# Changes to a minibinder against a tetratricopeptide repeat protein

The target is a tetratricopeptide repeat protein from Pseudomonadota.

Target sequence: VLRRLAQAASGLGRHDEAIGYADRALTFAPRNPDMLHMAGLTRLNAGRDHYQAIRLIEQASELDPANPLFHADLARAMRAT

Starting binder: SLEDKKERVLRRAERIAAELPDDADDEEVERFRARAFEAVEDDLDEMGLPDDDAVRVFEVAYDVLVAALERVERHRRQ

Folding the sequences together gives this model.
């Protein structure tokens, strides 16, 4: 649910809200790969903090290395720099 | 109603927060985080709210649960 809320806000161009939702959820789930991924993705979609976005998505892929979406999004994040 | 849902989430968040002792060690804090996250996700999933309403309900829980983490932090500095 919280991931969906951040995705929806990002899709509407409400980037500060999306980053805020993802970061607040990450406060409670700091080692959750889905929340780490979303925290990076909200930054990437905002065109902000590209190195932080790469680090967050990289952490997600390290915690769940079998998820192909994390690897694909990490590659995309690296290309945005 | 939305207010009823906020109250229900608030009460559950308060019960979970009360279970976190002031002198919690790192393992107890991590169990609290996992339980708190699961409880909020479960409540929001059950309620099936539109996105704007789900955010408002989440914020009620978030404030309570963050206050519990800060309480443990303050205790550690004593």
């Amino acid at each position: 649910v919280l991931r969906r809320l951040a995705q929806a806000a990002s899709g509407l161009g409400r980037h500060d809200e999306a980053i805020g939702y993802a970061d607040r959820a990450l406060t409670f789930a700091p080692r959750n790969p889905d929340m780490l991924h979303m925290a990076g993705l909200t930054r990437l979609n905002a065109g902000r903090d590209h190195y932080q976005a790469i680090r967050l998505i990289e952490q997600a892929s390290e915690l769940d290395p079998a998820n192909p979406l994390f690897h694909a999004d990490l590659a995309r994040a690296m290309r945005a720099t | 109603s939305l207010e009823d849902k906020k109250e229900r989430v608030l009460r559950r968040a308060e019960r979970i927060a009360a279970e976190l002792p002031d002198d919690a060690d790192d393992e107890e804090v991590e169990r609290f985080r996992a339980r708190a996250f699961e409880a909020v996700e479960d409540d929001l999933d059950e309620m099936g709210l539109p996105d704007d309403d789900a955010v408002r309900v989440f914020e009620v829980a978030y404030d309570v649960l963050v206050a519990a983490l800060e309480r443990v932090e303050r205790h550690r500095r004593q």

All structures and binding outcomes here are computed predictions, untested by experiment.

## Candidate 1: L65R/L69F

L65 and L69, on binder helix 3, both rest against target F28. L65R/L69F is predicted to weaken binding greatly, so the starting design remains the running best. No reliable pose emerges, but a charge and a bulkier ring may fit poorly around F28.

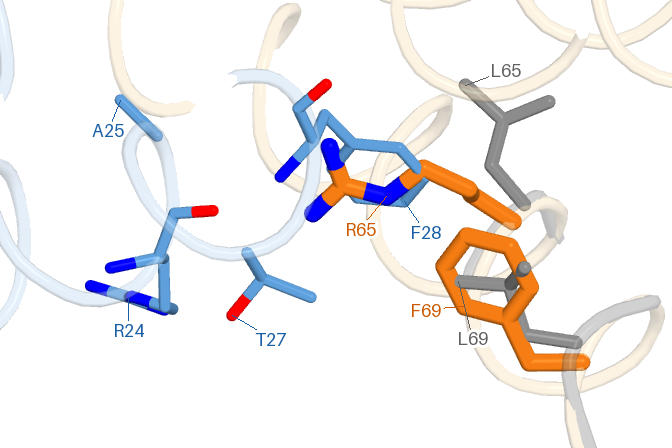
L65R/L69F overlaid on the earlier pose near target T27 and F28, with old side chains gray, new ones orange and target residues blue. Only one of the repeated predictions is pictured each time, with dashes for its possible hydrogen bonds; the description keeps to bonds found in a majority of the models.

## Candidate 2: A34V/F37Q

On binder helix 2, A34 grazes target F28, while F37 lies against target F28, A29 and M35. The variant is modelled as a poorer binder than the running best. Its placement is uncertain, though polar glutamine plausibly suits this nonpolar patch less well.

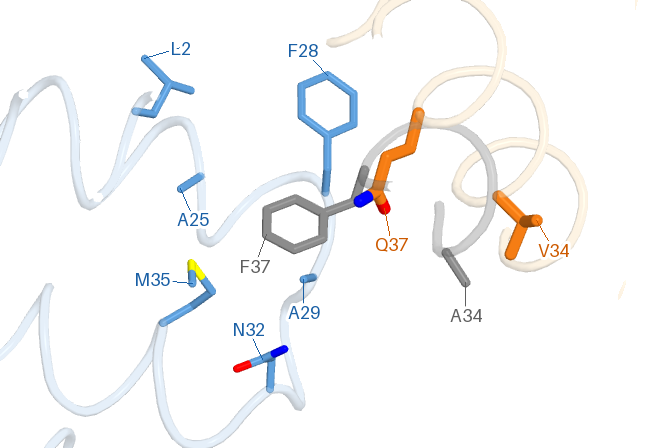
A34V/F37Q beside target F28, A29 and M35.

## Candidate 3: F58L/L69I

On binder helix 3, F58 touches target L2 and R24, and L69 touches target F28. Together, these changes lower predicted affinity. The new contacts cannot be assigned. Both replacements stay hydrophobic, which suggests that size or shape matters too.

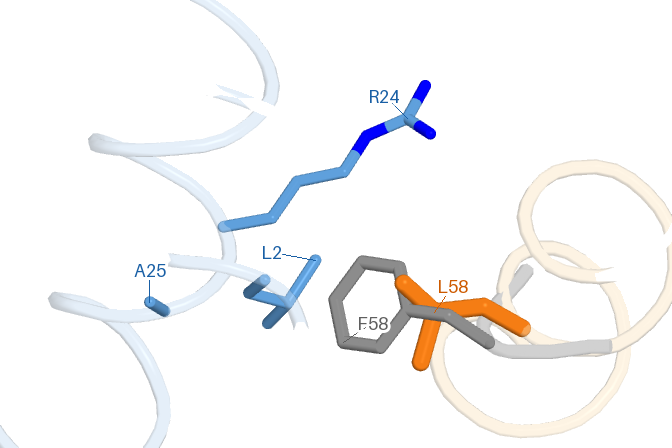
F58L beside target L2, R24 and A25.

## Candidate 4: L44F/Y62R

Binder L44, on helix 2, meets target V1, while Y62, on helix 3, lies against target R24 and F28. This variant is expected to be a much weaker binder than the running best. It finds no dependable pose. Repulsion between the new arginine and target R24 is one possible cause, and crowding by phenylalanine is another.

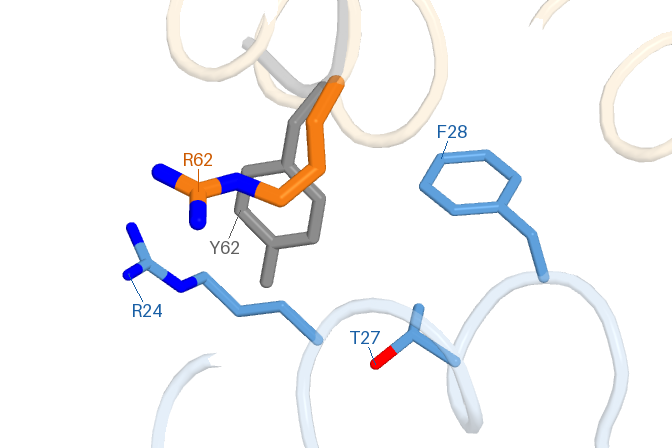
Y62R overlaid on the earlier pose near target R24, T27 and F28.

## Candidate 5: D51W/E59R

Both acids on binder helix 3 form salt bridges, D51 with target R4 and E59 with target R24. D51 also touches target L5. The computation predicts that D51W/E59R sharply weakens binding. The geometry is unresolved, but neither replacement can keep its bridge, and R59 may repel target R24.

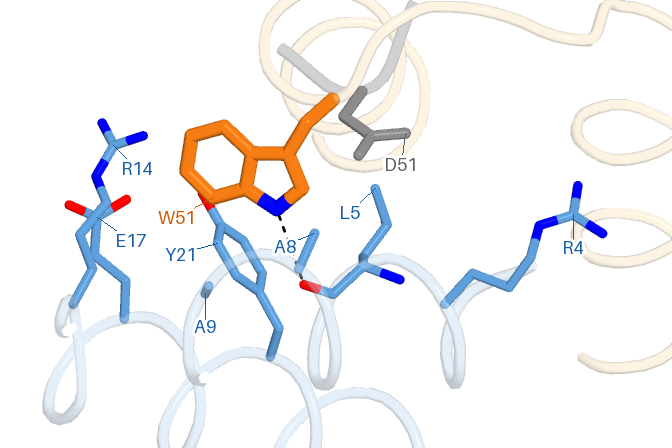
D51W near target R4, L5, A8 and A9.

## Candidate 6: D45Y/Y62D

Binder D45, on helix 2, only brushes target V1, whereas Y62 leans on target R24 and F28. In the model, D45Y/Y62D behaves as a severely compromised binder. No trustworthy pose results. Aspartate might attract R24, but it probably cannot replace the broad surface of a ring.

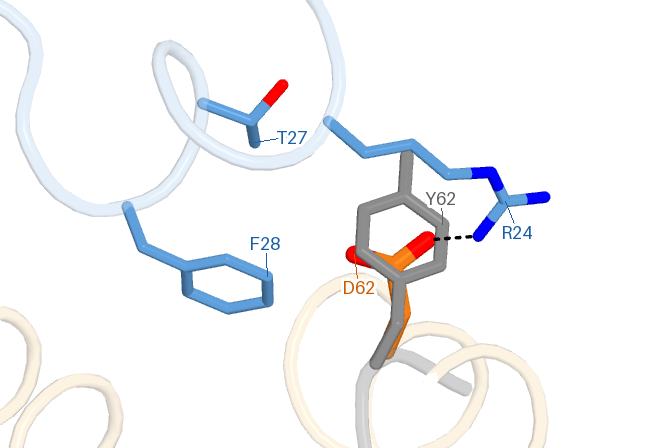
Y62D beside target R24, T27 and F28.

## Candidate 7: R33S/D45K

R33, on binder helix 2, hydrogen-bonds to the backbone of target T27 and touches target F28 and P30. Binder D45 skims target V1. These changes cut predicted affinity steeply. The contacts are uncertain, but serine is probably too short to do the arginine's job, and lysine may be unwelcome near the target's arginine-rich start.

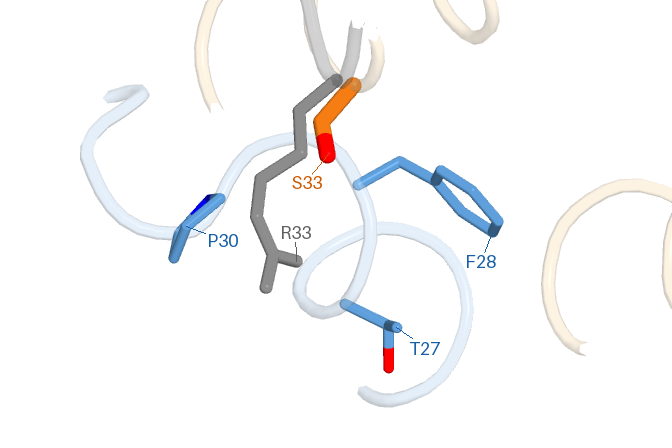
R33S overlaid on the earlier pose near target T27, F28 and P30.

## Candidate 8: D51I/Y62W

Binder D51 pairs with target R4 and touches L5, while binder Y62 meets target R24 and F28. The variant is a weaker predicted binder than the running best. Without a clear pose, the cost of a lost salt bridge cannot be separated from that of a larger ring.

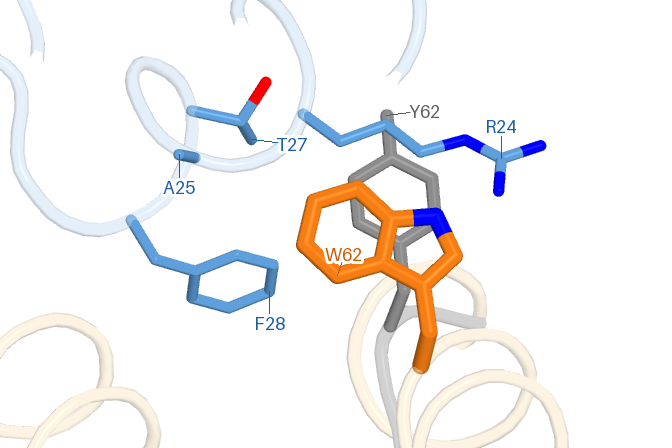
Y62W beside target R24, T27 and F28.

## Candidate 9: L49D/L65V

L49, in a binder loop, makes glancing contact with target R4, and binder L65 sits against target F28. L49D/L65V is predicted to weaken binding. The arrangement is unresolved. Valine may fall short of F28, or aspartate may unsettle the loop.

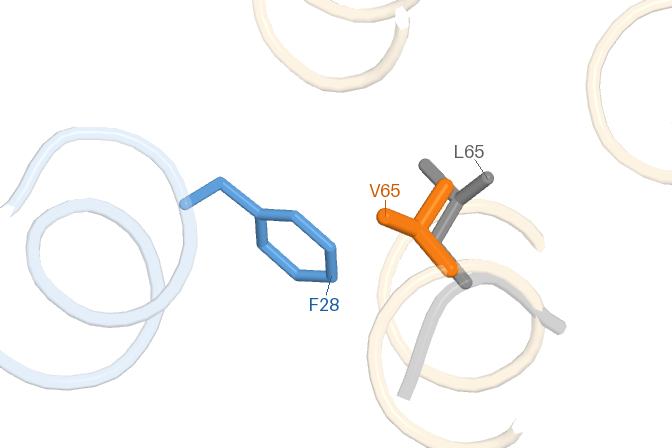
L65V overlaid on the earlier pose near target F28.

## Candidate 10: D51G/F58Y

Binder D51 engages target R4 and L5, and binder F58 touches target L2 and R24. The variant is modelled as a much poorer binder. It has no well-defined pose. Glycine may destabilize helix 3, and the tyrosine hydroxyl may be costly to bury.

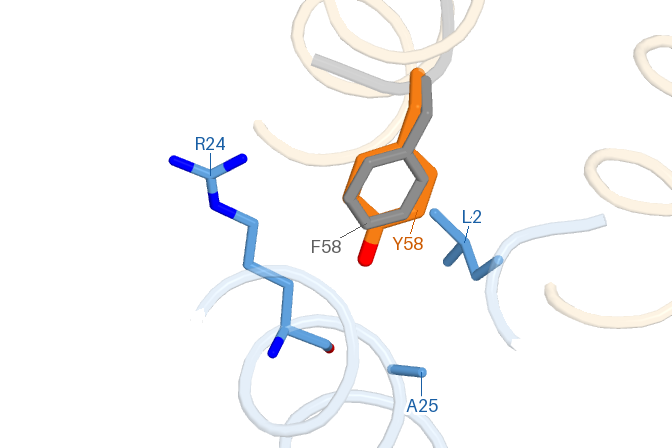
F58Y beside target L2, R24 and A25.

## Candidate 11: A13I/F37L

A13, on binder helix 1, has no lasting target contact, while binder F37 touches target F28, A29 and M35. These changes raise predicted affinity greatly, and both are carried forward in the new running best.

I13 likewise makes no steady target contact, and L37 rests on F28 alone. Binder F58 gains contact with target F28, and binder L65 with target T27. Meanwhile, binder E41 loses its hydrogen bond to the backbone of target L2, and binder V66 leaves F28. The smaller leucine may let helix 3 settle better against the target, or isoleucine may firm up the binder's fold. Neither change is tested alone.

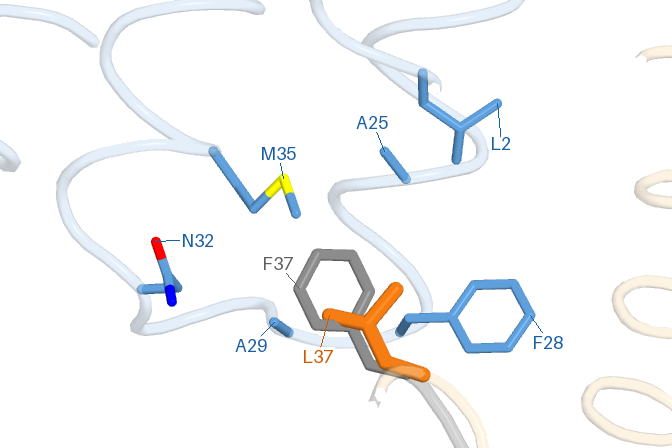
F37L near target F28, A29 and M35.

## Candidate 12: L44D/D45I

Binder L44 rests against target V1, which binder D45 scarcely reaches. This variant is expected to bind far more weakly than the running best. Its pose is unreliable. Swapping the order of a hydrophobic and an acidic residue probably leaves nonpolar V1 facing a charge.

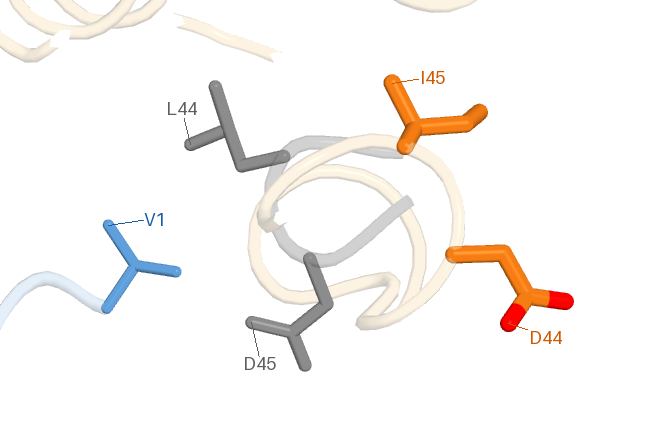
L44D/D45I overlaid on the earlier pose near target V1.

## Candidate 13: D51E/F58L

Binder D51 bridges to target R4 and touches L5, while binder F58 now spans target L2, R24 and F28. D51E/F58L is predicted to weaken binding greatly.

E51 keeps L5 but pairs with target R14 instead, close to the like charge of target E17. L58 keeps L2 and R24 but loses F28, and binder D45 gains contact with target V1. Repulsion and lost ring packing may both contribute. Both candidates containing F58L fare worse, which is consistent with a preference for phenylalanine.

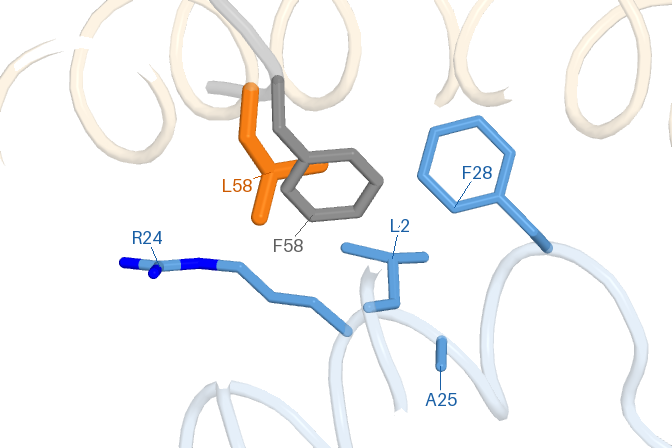
F58L near target L2, R24 and F28.

## Candidate 14: D51L/V55I

On binder helix 3, D51 contacts target R4 and L5, and V55 touches target L5 and Y21. In the model, this variant behaves as an improved binder. It becomes the running best, retaining A13I/F37L.

L51 lies across target L5, A8 and A9, while I55 touches Y21. Binder E41 gains contact with target L2, and binder D45 now meets target V1 and takes over the salt bridge to R4. Leucine plausibly suits this nonpolar patch while R4 still has a partner. Hydrophobicity at position 51 is no guarantee, however: tryptophan and isoleucine appeared in poorer candidates, alongside other changes.

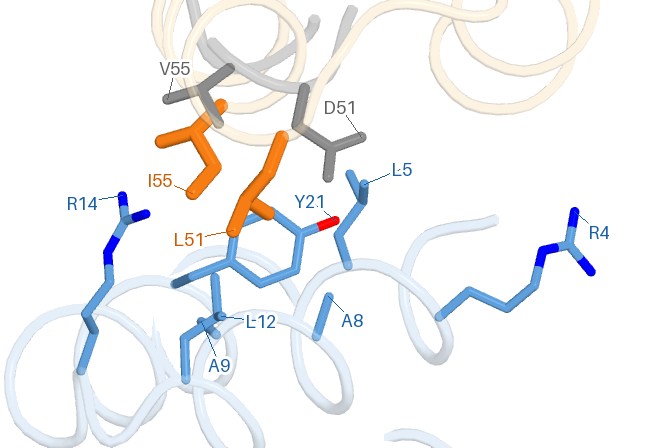
D51L/V55I near target L5, A8, A9 and Y21.

## Candidate 15: L51E/Y62G

Binder L51 covers target L5, A8 and A9, and binder Y62 now covers target R24, T27 and F28. These changes lower predicted affinity sharply.

E51 retains only L5, and G62 hardly reaches R24 and F28. The salt bridges from binder D45 to target R4 and from binder E59 to target R24 also disappear. Removing packing at two sites probably loosens the wider interface.

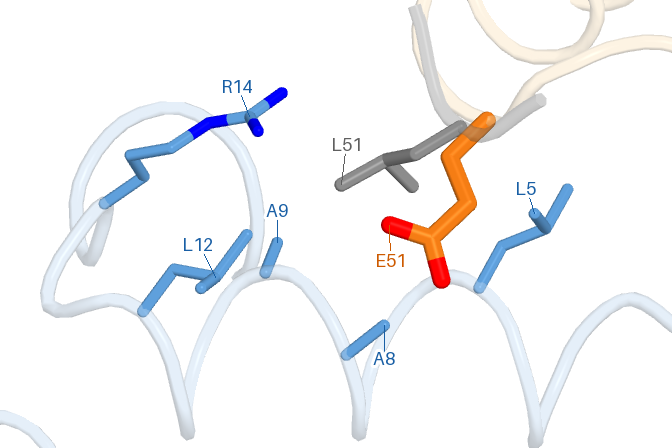
L51E near target L5, A8 and A9.

## Candidate 16: R33L/E59Q

Binder R33 hydrogen-bonds to the target T27 backbone and touches F28 and P30, while binder E59 pairs with target R24. The variant is a far weaker predicted binder than the running best. No dependable pose emerges, but a leucine side chain cannot donate that hydrogen bond and glutamine cannot form a salt bridge, so either loss could matter.

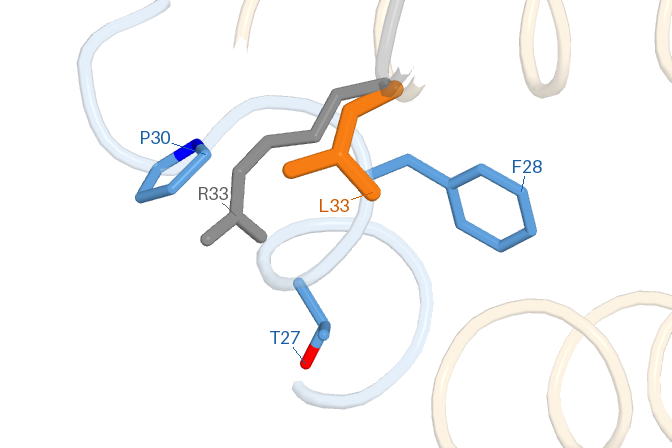
R33L overlaid on the earlier pose near target T27, F28 and P30.

## Candidate 17: D52E/Y62G

D52, on binder helix 3, forms a salt bridge with target R14 near the like-charged E17. Binder Y62 lies against target R24, T27 and F28. The computation predicts that D52E/Y62G greatly weakens binding.

E52 keeps both charge interactions and adds packing against R14, but G62 only grazes R24 and F28. Binder D45 loses its bridge to target R4, and binder L37 loses the contact with target M35 that it has in the running best. The missing tyrosine ring is the likeliest cause, since both Y62G candidates fare badly.

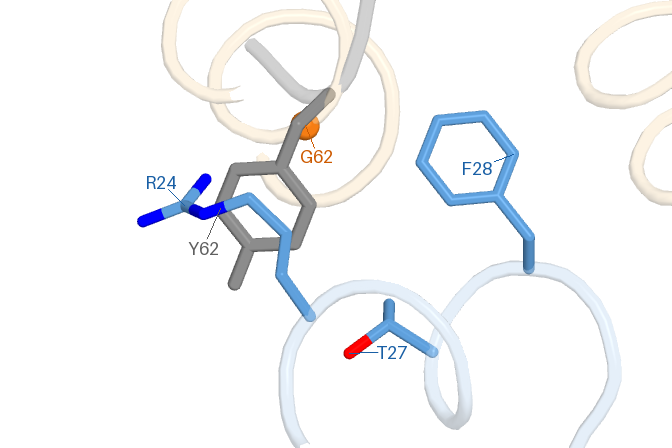
Y62G near target R24, T27 and F28.

## What this target wants from a binder

The best design overall is candidate 14, carrying A13I/F37L/D51L/V55I. It is predicted to bind far better than the start, and its interface is modelled with confidence.

Final sequence: SLEDKKERVLRRIERIAAELPDDADDEEVERFRARALEAVEDDLDEMGLPLDDAIRVFEVAYDVLVAALERVERHRRQ

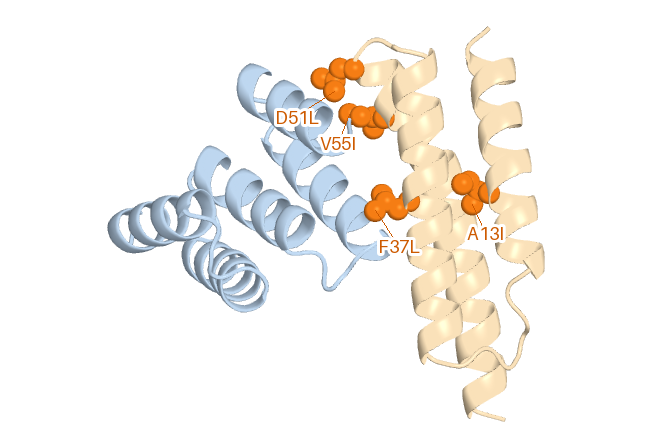
The final complex, with the target pale blue, the binder pale orange and the side chains of A13I/F37L/D51L/V55I as orange spheres.

The predictions favor a largely nonpolar surround for target F28, built from binder A36, L37, V40, F58, Y62 and L65, with R33 also reaching the target T27 backbone. They favor aliphatic side chains elsewhere: binder L51 on target L5, A8 and A9, binder I55 on target Y21, and binder L44 on target V1. Acids at binder positions 45, 52 and 59 pair with target R4, R14 and R24, respectively.

Because the changes come in pairs, preferences at single positions remain inferences, and L37 is supported only together with I13. With that limit, the predictions favor keeping phenylalanine at binder position 58 and tyrosine at 62, preserving R33 and E59, and avoiding charges at 44, 62 and 65 or glycine along the binding face of helix 3.